The target was the DUF2116 family Zn-ribbon domain-containing protein of a Flavobacteriales bacterium.

Target sequence: MEIVYNEIQQCKECGDRLRGRADKRYCHDACRSAFNNRKNKALLDPIKSINMALSRNRKILKEVYDLVGDENSVNVRKLIIKGFLFDYYTHIQDASDGKKYKYCYDFGYVESSNGEYLISKYPVTYL

Starting nanobody, numbered sequentially: QVQLVESGGGLVQPGRSLRLSCAASGYDLSEYRMAWYRQAPGKQRELVASISSSGSIKYADSVKGRFTISRDNGKNTVYLQMNSLKPEDTAVYYCNVFHGPYWGQGTQVTVSS

Predicted complex (target, then binder):
């Protein structure tokens, strides 16, 4: 049985008609590289992914802070339900209460007791 | 850097009053919980009073009823009104954003006859 793939007769990158064997996919190595680089760039943008996580975490911390302020703890499940990503933060700051707050920009979080978190707001100084 | 300058300290007799001021440059105090702390010689720095961005106020038990924290957002300034001063109030007083790690020079308050 002969299988013919007519849609493969054009370069996947530039669209030019291909000459040669039926299994050819690209007219040049440069076209192959460009196609693979574009495809991989859309799948592997860690800068955008991390920036989105930090931005979403800040929004979640602000929402909780607006509800409960900085003196009352919240249960960790309040953060989990909102989709908070505990490993994504910009910096750590030793606070005057003896705790190490993790900050997503100007909002921070710290576990104050088992499963309970305090949220703080502190100005971002000098990036 | 966060820039906070404390002022208004001095030497006063017991029972008298002082008003401390904390002025900020570089950021809007109205956005943050602000606090006064004090440190007596040989002792740990302790929280004296705090005022939240929404106006909620807390005091240490040792100063409740005698000290009043307030804020003037138009002047970007926080105050500590200290009435009925006692010798045990003698300390360097510091202003800071609540939980803030950086400290200014403070202002000395000495209560002595």
């Amino acid at each position: 049985m002969e299988i013919v793939y007519n849609e493969i007769q054009q370069c996947k990158e530039c669209g030019d008609r291909l000459r040669g064997r039926a299994d050819k996919r690209y007219c040049h190595d440069a076209c192959r590289s460009a196609f693979n680089n574009r495809k991989n760039k859309a799948l592997l943008d860690p800068i955008k992914s991390i920036n989105m996580a930090l931005s979403r975490n800040r929004k979640i911390l602000k929402e909780v802070y607006d509800l409960v302020g900085d003196e009352n703890s919240v249960n960790v499940r309040k953060l989990i339900i909102k989709g908070f990503l505990f490993d994504y933060y910009t910096h750590i700051q030793d606070a005057s209460d003896g705790k190490k707050y993790k900050y997503c920009y100007d909002f921070g979080y710290v576990e104050s007791s088992n499963g309970e978190y305090l949220i703080s707001k502190y100005p971002v100084t000098y990036l | 850097q966060v820039q906070l300058v404390e002022s208004g300290g001095g030497l006063v007799q017991p029972g008298r009053s002082l008003r401390l001021s904390c002025a900020a440059s570089g950021y809007d105090l109205s956005e943050y919980r602000m606090a006064w702390y004090r440190q007596a010689p040989g002792k740990q720095r302790e929280l004296v009073a705090s005022i939240s961005s929404s106006g909620s106020i807390k005091y240490a038990d040792s100063v409740k009823g005698r000290f009043t924290i307030s804020r003037d957002n138009g002047k970007n300034t926080v105050y500590l009104q200290m009435n009925s001063l006692k010798p045990e109030d003698t300390a360097v007083y510091y202003c800071n954003v609540f939980h803030g790690p950086y400290w200014g020079q403070g202002t000395q308050v000495t209560v002595s006859s």

All structures and binding outcomes here were computed, not measured.

## Mutant 1

The substitution p.Tyr32Glu altered CDR1 of the starting nanobody, the initial reference, which had no reliable pose and hence no assignable contacts. Predicted affinity decreased. The mutant was not reliably placed either, leaving the loss unexplained.

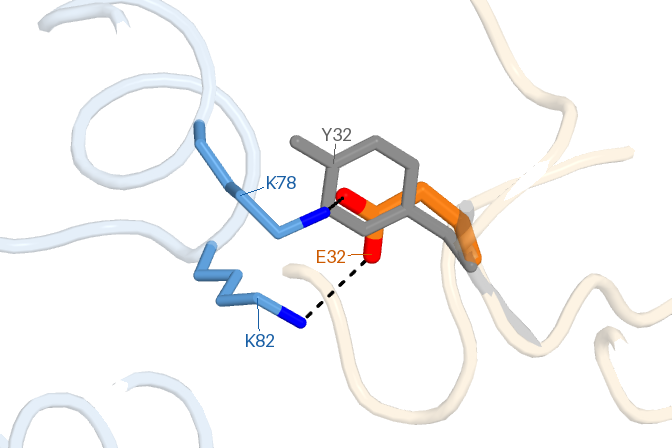
Substitution p.Tyr32Glu near target Lys78 and Lys82, with the old binder overlaid on the new pose (old side chain gray, new orange, target residues blue). In every panel, a dashed line is a polar contact in that particular model; the text counts only contacts that most of the models share.

## Mutant 2

In p.Arg33Lys + p.Pro101Val, a CDR1 residue and a CDR3 residue changed, neither with known contacts. Predicted binding was weaker. The pose remained uncertain, and the two effects could not be separated.

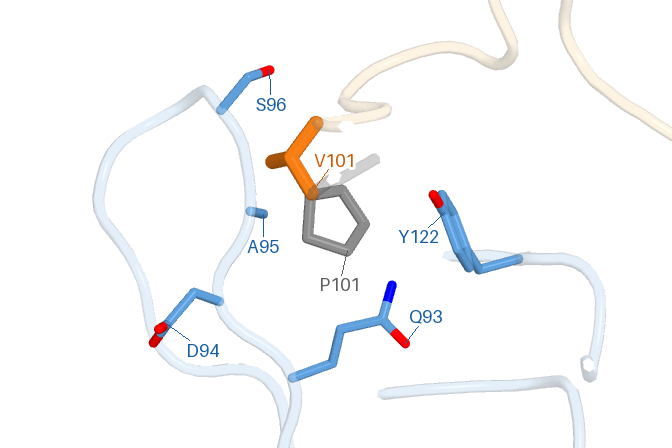
Substitution p.Pro101Val beside target Gln93 to Ser96 and Tyr122.

## Mutant 3

The same unplaced arginine was replaced alone in p.Arg33Pro. Predicted affinity fell. Proline removes the charge and restricts the backbone, but no dependable pose emerged to show whether either mattered.

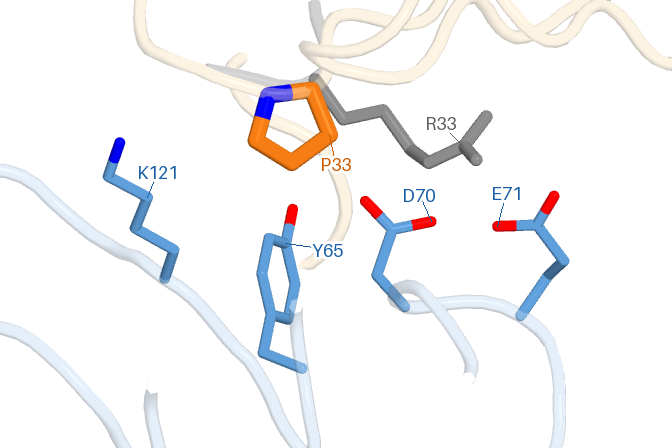
Substitution p.Arg33Pro with target Tyr65, Asp70, Glu71 and Lys121.

## Mutant 4

The pair p.Tyr27Phe + p.Ser52Lys changed CDR1 and CDR2, where contacts were still undefined. Predicted binding was far stronger, and this mutant became the reference. In a now credible pose, Phe27 rested against target Pro123, while Lys52 had no consistent partner. An aromatic ring suits proline's nonpolar surface, although neither substitution was tested alone.

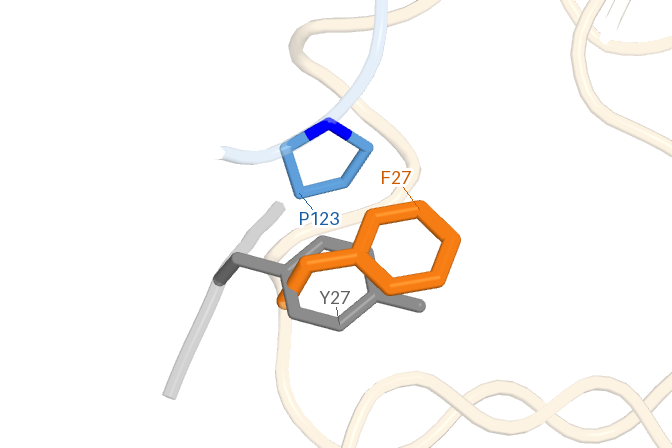
Substitution p.Tyr27Phe beside target Pro123.

## Mutant 5

In CDR3, p.Val97Ile enlarged a side chain that lay against target Tyr122. Predicted affinity increased, and the substitution was retained. Ile97 reached both Tyr122 and Pro123, suggesting that its extra carbon covered more of this nonpolar target loop.

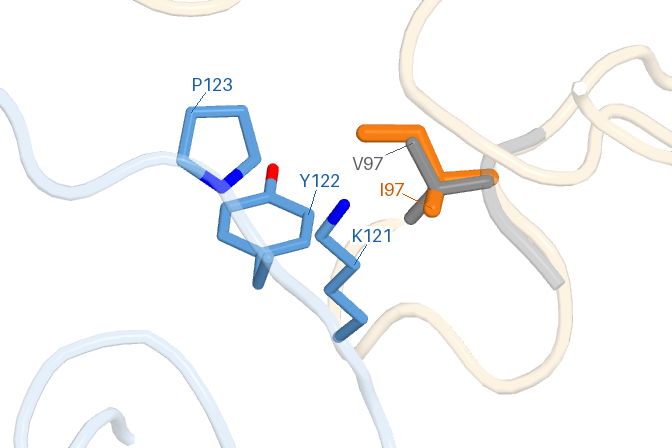
Substitution p.Val97Ile with target Lys121, Tyr122 and Pro123.

## Mutant 6

Next came p.His99Asn in CDR3. The histidine had hydrogen-bonded to the backbone of target Asn72 and Ile119, bonded through its own backbone to Ser120, and packed against Asn72, Leu118 and Ser120. Predicted binding was stronger, giving a new reference. Asn99 kept those hydrogen bonds and added one from its backbone to target Tyr101, while binder Phe98 took over the packing against Asn72. The compact amide probably fitted better beside the target strand.

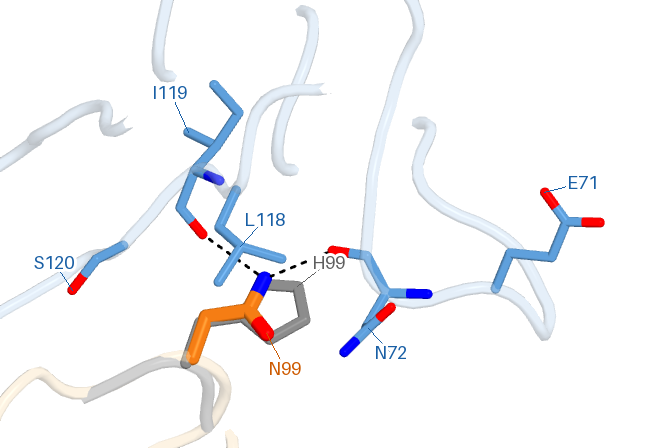
Substitution p.His99Asn among target Glu71, Asn72 and Leu118 to Ser120.

## Mutant 7

Adjacent CDR3 residues changed in p.Pro101Ala + p.Tyr102Asp. The proline had contacted target Ala95, Tyr101 and Tyr122 and shared a backbone hydrogen bond with Ser96; the tyrosine had hydrogen-bonded to Gln93 and covered Gln93, Ala95 and Tyr122. Predicted affinity decreased sharply. Ala101 met only target Gln93, and Asp102 found no stable partner. The pose shifted, with binder Arg33 gaining salt bridges to target Asp70 and Glu71 and binder Lys58 losing Asp70. Removing both rings probably undermined the packing.

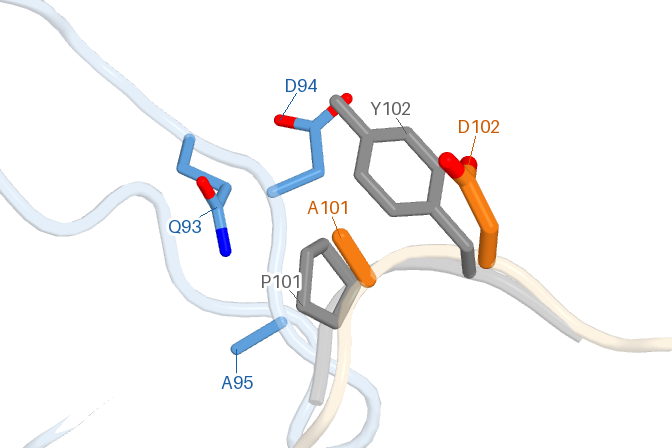
Substitutions p.Pro101Ala + p.Tyr102Asp near target Gln93 to Ala95, with the old binder overlaid on the new pose.

## Mutant 8

In CDR2, p.Lys52Arg + p.Lys58Ser replaced one lysine that grazed target Asp66 and Val68 and another that packed and formed a salt bridge with Asp70. Predicted affinity was essentially unchanged, and the reference stood. Arg52 hydrogen-bonded to the target's Val68 backbone and Ser58 to Asp70, perhaps offsetting the lost charge pair.

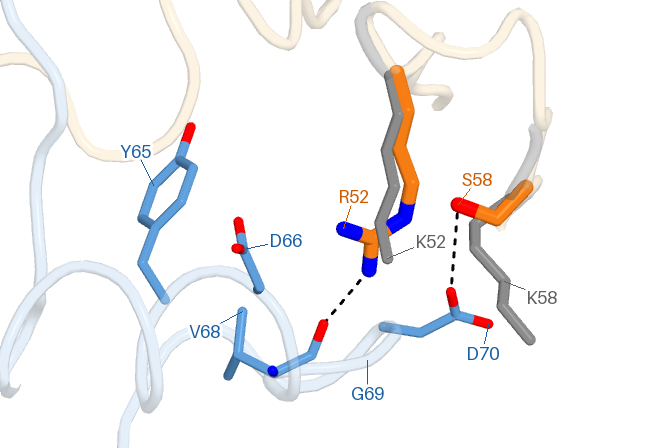
Substitutions p.Lys52Arg + p.Lys58Ser with target Tyr65, Asp66 and Val68 to Asp70.

## Mutant 9

With p.Tyr102Gln, CDR3 gave up the ring contacting target Gln93, Ala95 and Tyr122. Predicted binding stayed about the same, and the substitution was not kept. Gln102 hydrogen-bonded to target Ser96 and the Asp94 backbone; binder Pro101 reached Gln93, while binder Asn99 lost its bond to Ser120. The ring was apparently replaceable.

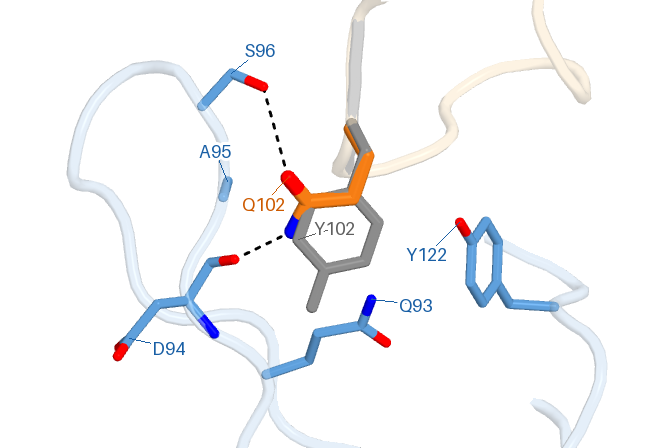
Substitution p.Tyr102Gln beside target Gln93 to Ser96 and Tyr122.

## Mutant 10

The substitution p.Asn99Thr removed the CDR3 asparagine linked to target Asn72, Tyr101 and Leu118 to Ser120. Weaker binding was predicted. Thr99 held only the hydrogen bond to the target's Ile119 backbone, and binder Phe98 lost Tyr65 and Asn72. The short, branched side chain probably could not bridge the backbone groups that histidine and asparagine had reached.

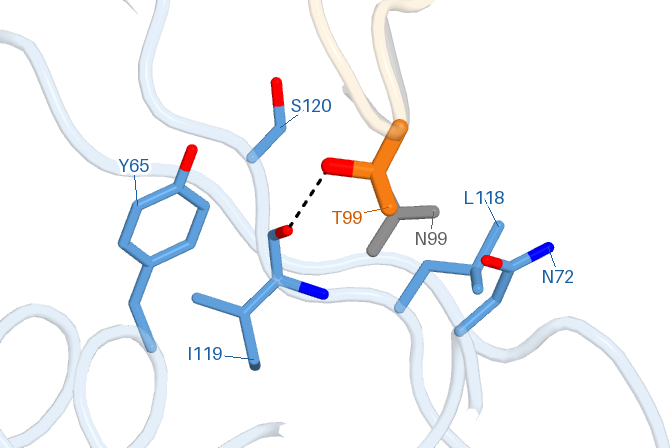
Substitution p.Asn99Thr with target Tyr65, Asn72 and Leu118 to Ser120.

## Mutant 11

In p.Lys58Asn + p.Asn99Thr + p.Gly100Arg, the lysine had paired with target Asp70, the asparagine had supplied the hydrogen-bond network, and the glycine had brushed target Tyr101, Ser120 and Tyr122. Predicted affinity dropped greatly, and no trustworthy pose remained. Threonine had already been unfavorable alone; arginine may also have crowded the space around the former glycine.

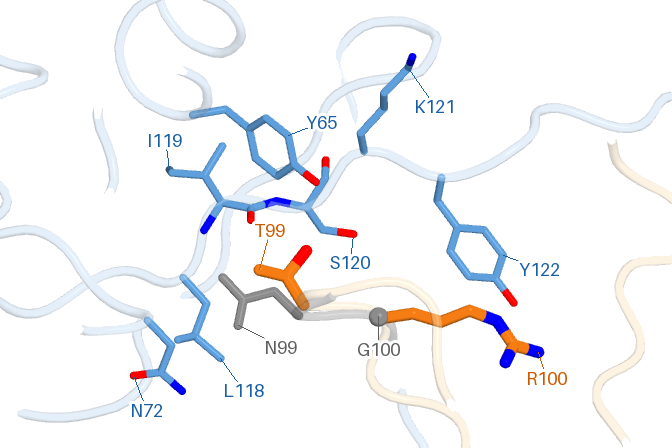
Substitutions p.Asn99Thr + p.Gly100Arg overlaid on the earlier design's pose, with target Tyr65, Asn72 and Leu118 to Tyr122.

## Mutant 12

Hydroxyl groups were redistributed across CDR1 and CDR3 by p.Phe27Tyr + p.Tyr32Phe + p.Phe98Tyr. Phe27 had touched target Pro123; Tyr32, target Lys121 to Pro123; and Phe98, target Tyr65, Val68 and Asn72. Predicted binding was much weaker. Both CDR1 rings kept their partners, and Tyr98 stayed against Tyr65 while hydrogen-bonding to Asn72 and the Glu71 backbone. Binder Val2 gained a backbone bond to target Tyr122, and binder Glu31 lost one to Lys121. These exchanges did not readily explain so large a decline.

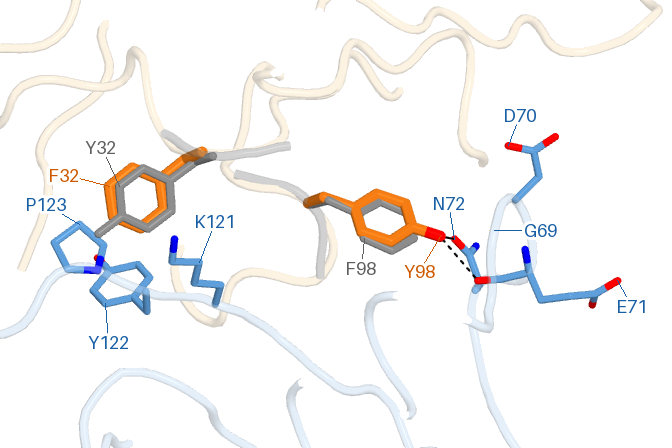
Substitutions p.Phe98Tyr + p.Tyr32Phe with target Gly69 to Asn72 and Lys121 to Pro123.

## Mutant 13

On its own, p.Phe98Leu replaced the CDR3 ring lying against target Tyr65, Val68 and Asn72. Predicted affinity held roughly level, so the reference remained. Leu98 packed against target Asp70, and binder Arg33 engaged Tyr65 and formed a salt bridge with Asp70. These gains seemingly balanced the loss of binder Lys58's contact with Asp70 and Asn99's bond to Asn72.

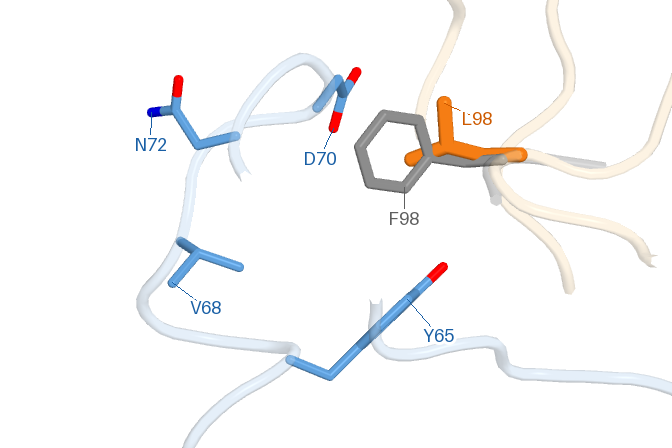
Substitution p.Phe98Leu among target Tyr65, Val68, Asp70 and Asn72.

## Mutant 14

The pair p.Arg33Gln + p.Phe98Gly removed that same ring and a CDR1 arginine that skimmed target Tyr65, Val68 and Gly69. A large decrease in predicted affinity followed. Both new residues made only marginal contact, binder Lys58 switched its salt bridge from target Asp70 to Glu71, and binder Asn99 lost Asn72. Glycine probably left a gap that, without arginine, went uncompensated.

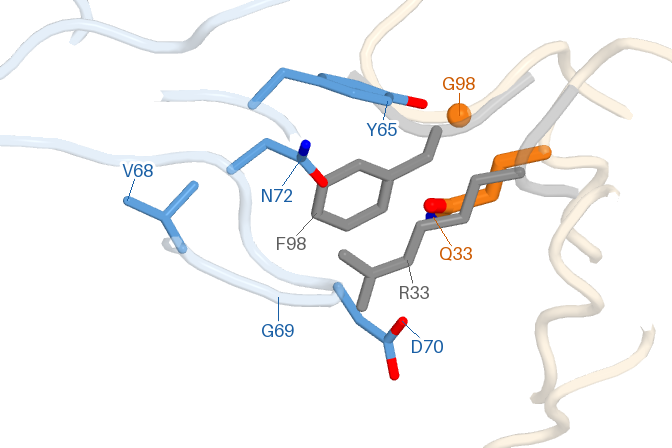
Substitutions p.Phe98Gly + p.Arg33Gln with target Tyr65, Val68 to Asp70 and Asn72.

## Mutant 15

The combination p.Lys58Tyr + p.Phe98Leu + p.Tyr102Val replaced the lysine paired with target Asp70, the ring against Tyr65, Val68 and Asn72, and the ring against Gln93, Ala95 and Tyr122. Predicted affinity increased, and all three substitutions entered the reference. Tyr58 packed against target Glu71 and Leu98 against Asp70, while Val102 made only glancing contacts. Binder Arg33 gained packing and a hydrogen bond with target Tyr65 and a salt bridge with Asp66, although binder Asn99 lost Asn72. Since leucine alone had been neutral, the gain presumably required at least one accompanying substitution.

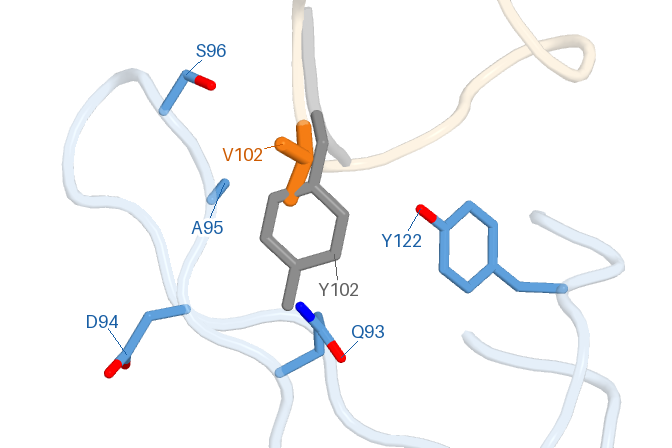
Substitution p.Tyr102Val beside target Gln93 to Ser96 and Tyr122.

## Mutant 16

In p.Ile57Thr + p.Tyr58Lys + p.Val102Tyr, the CDR2 isoleucine had lacked a regular partner, the tyrosine had rested on target Glu71, and the valine had grazed target Gln93, Asp94, Ser96 and Tyr122. Predicted binding was weaker. Thr57 stayed unengaged, Lys58 only brushed target Gly69 and Asp70, and Tyr102 recovered its earlier contacts. Binder Asn99 lost its bond to target Tyr101, and binder Pro101 lost Gln93. These losses, with the missing Glu71 packing, may have outweighed the restored ring.

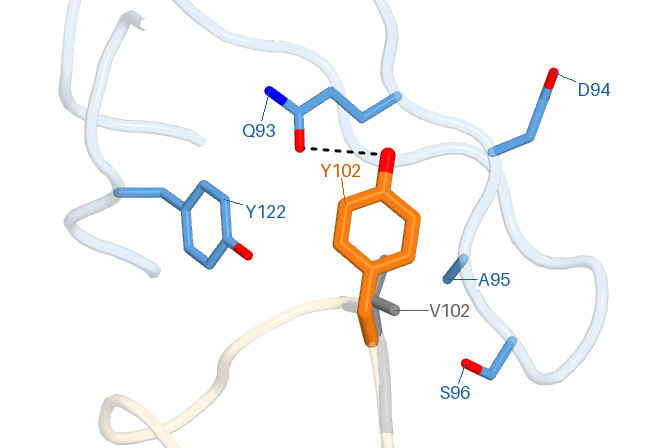
Substitution p.Val102Tyr beside target Gln93 to Ser96 and Tyr122.

## What the predictions favored

Mutant 15 was best overall, with a confidently modelled interface and far stronger predicted binding than the start. It carried p.Tyr27Phe + p.Ser52Lys + p.Lys58Tyr + p.Val97Ile + p.Phe98Leu + p.His99Asn + p.Tyr102Val.

Final sequence: QVQLVESGGGLVQPGRSLRLSCAASGFDLSEYRMAWYRQAPGKQRELVASIKSSGSIYYADSVKGRFTISRDNGKNTVYLQMNSLKPEDTAVYYCNILNGPVWGQGTQVTVSS

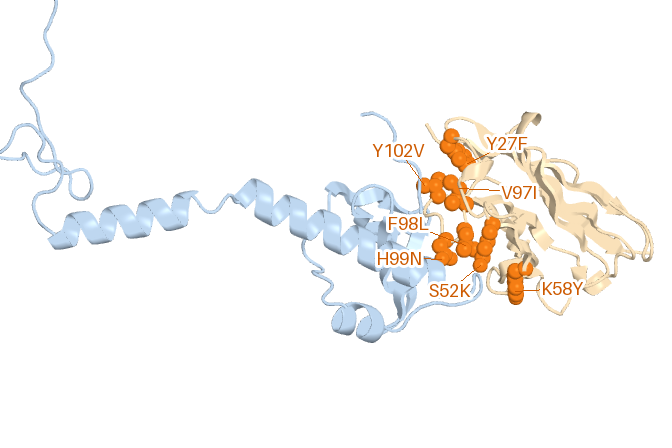
The final complex, with the target pale blue, the binder pale orange and side chains differing from the start as orange spheres.

The predictions favored nonpolar and aromatic cover for the target's Tyr122 and Pro123 loop, supplied by binder Val2, Phe27, Tyr32 and Ile97. Along the target strand from Leu118 to Ser120, they preferred asparagine at binder position 99 to histidine or threonine. Binder Pro101 packed against the neighboring strands and, like framework Trp103, hydrogen-bonded through its backbone to target Ser96. Position 102 accepted tyrosine, glutamine or, in combination, valine.

At the acidic patch of target Asp66, Asp70 and Glu71, the favored arrangement combined a positive charge at binder Arg33, a hydrogen bond from Ser50, and packing from Leu47, Tyr58 and Leu98.

The predictions argued against Glu32 and Pro33, both tested only in the unplaced starting binder, and against Thr99. They also disfavored combinations that stripped the rings from positions 101 and 102, placed arginine at 100, removed both Arg33 and the side chain at 98, or swapped tyrosine and phenylalanine at 27, 32 and 98, although no single substitution could be blamed for those results.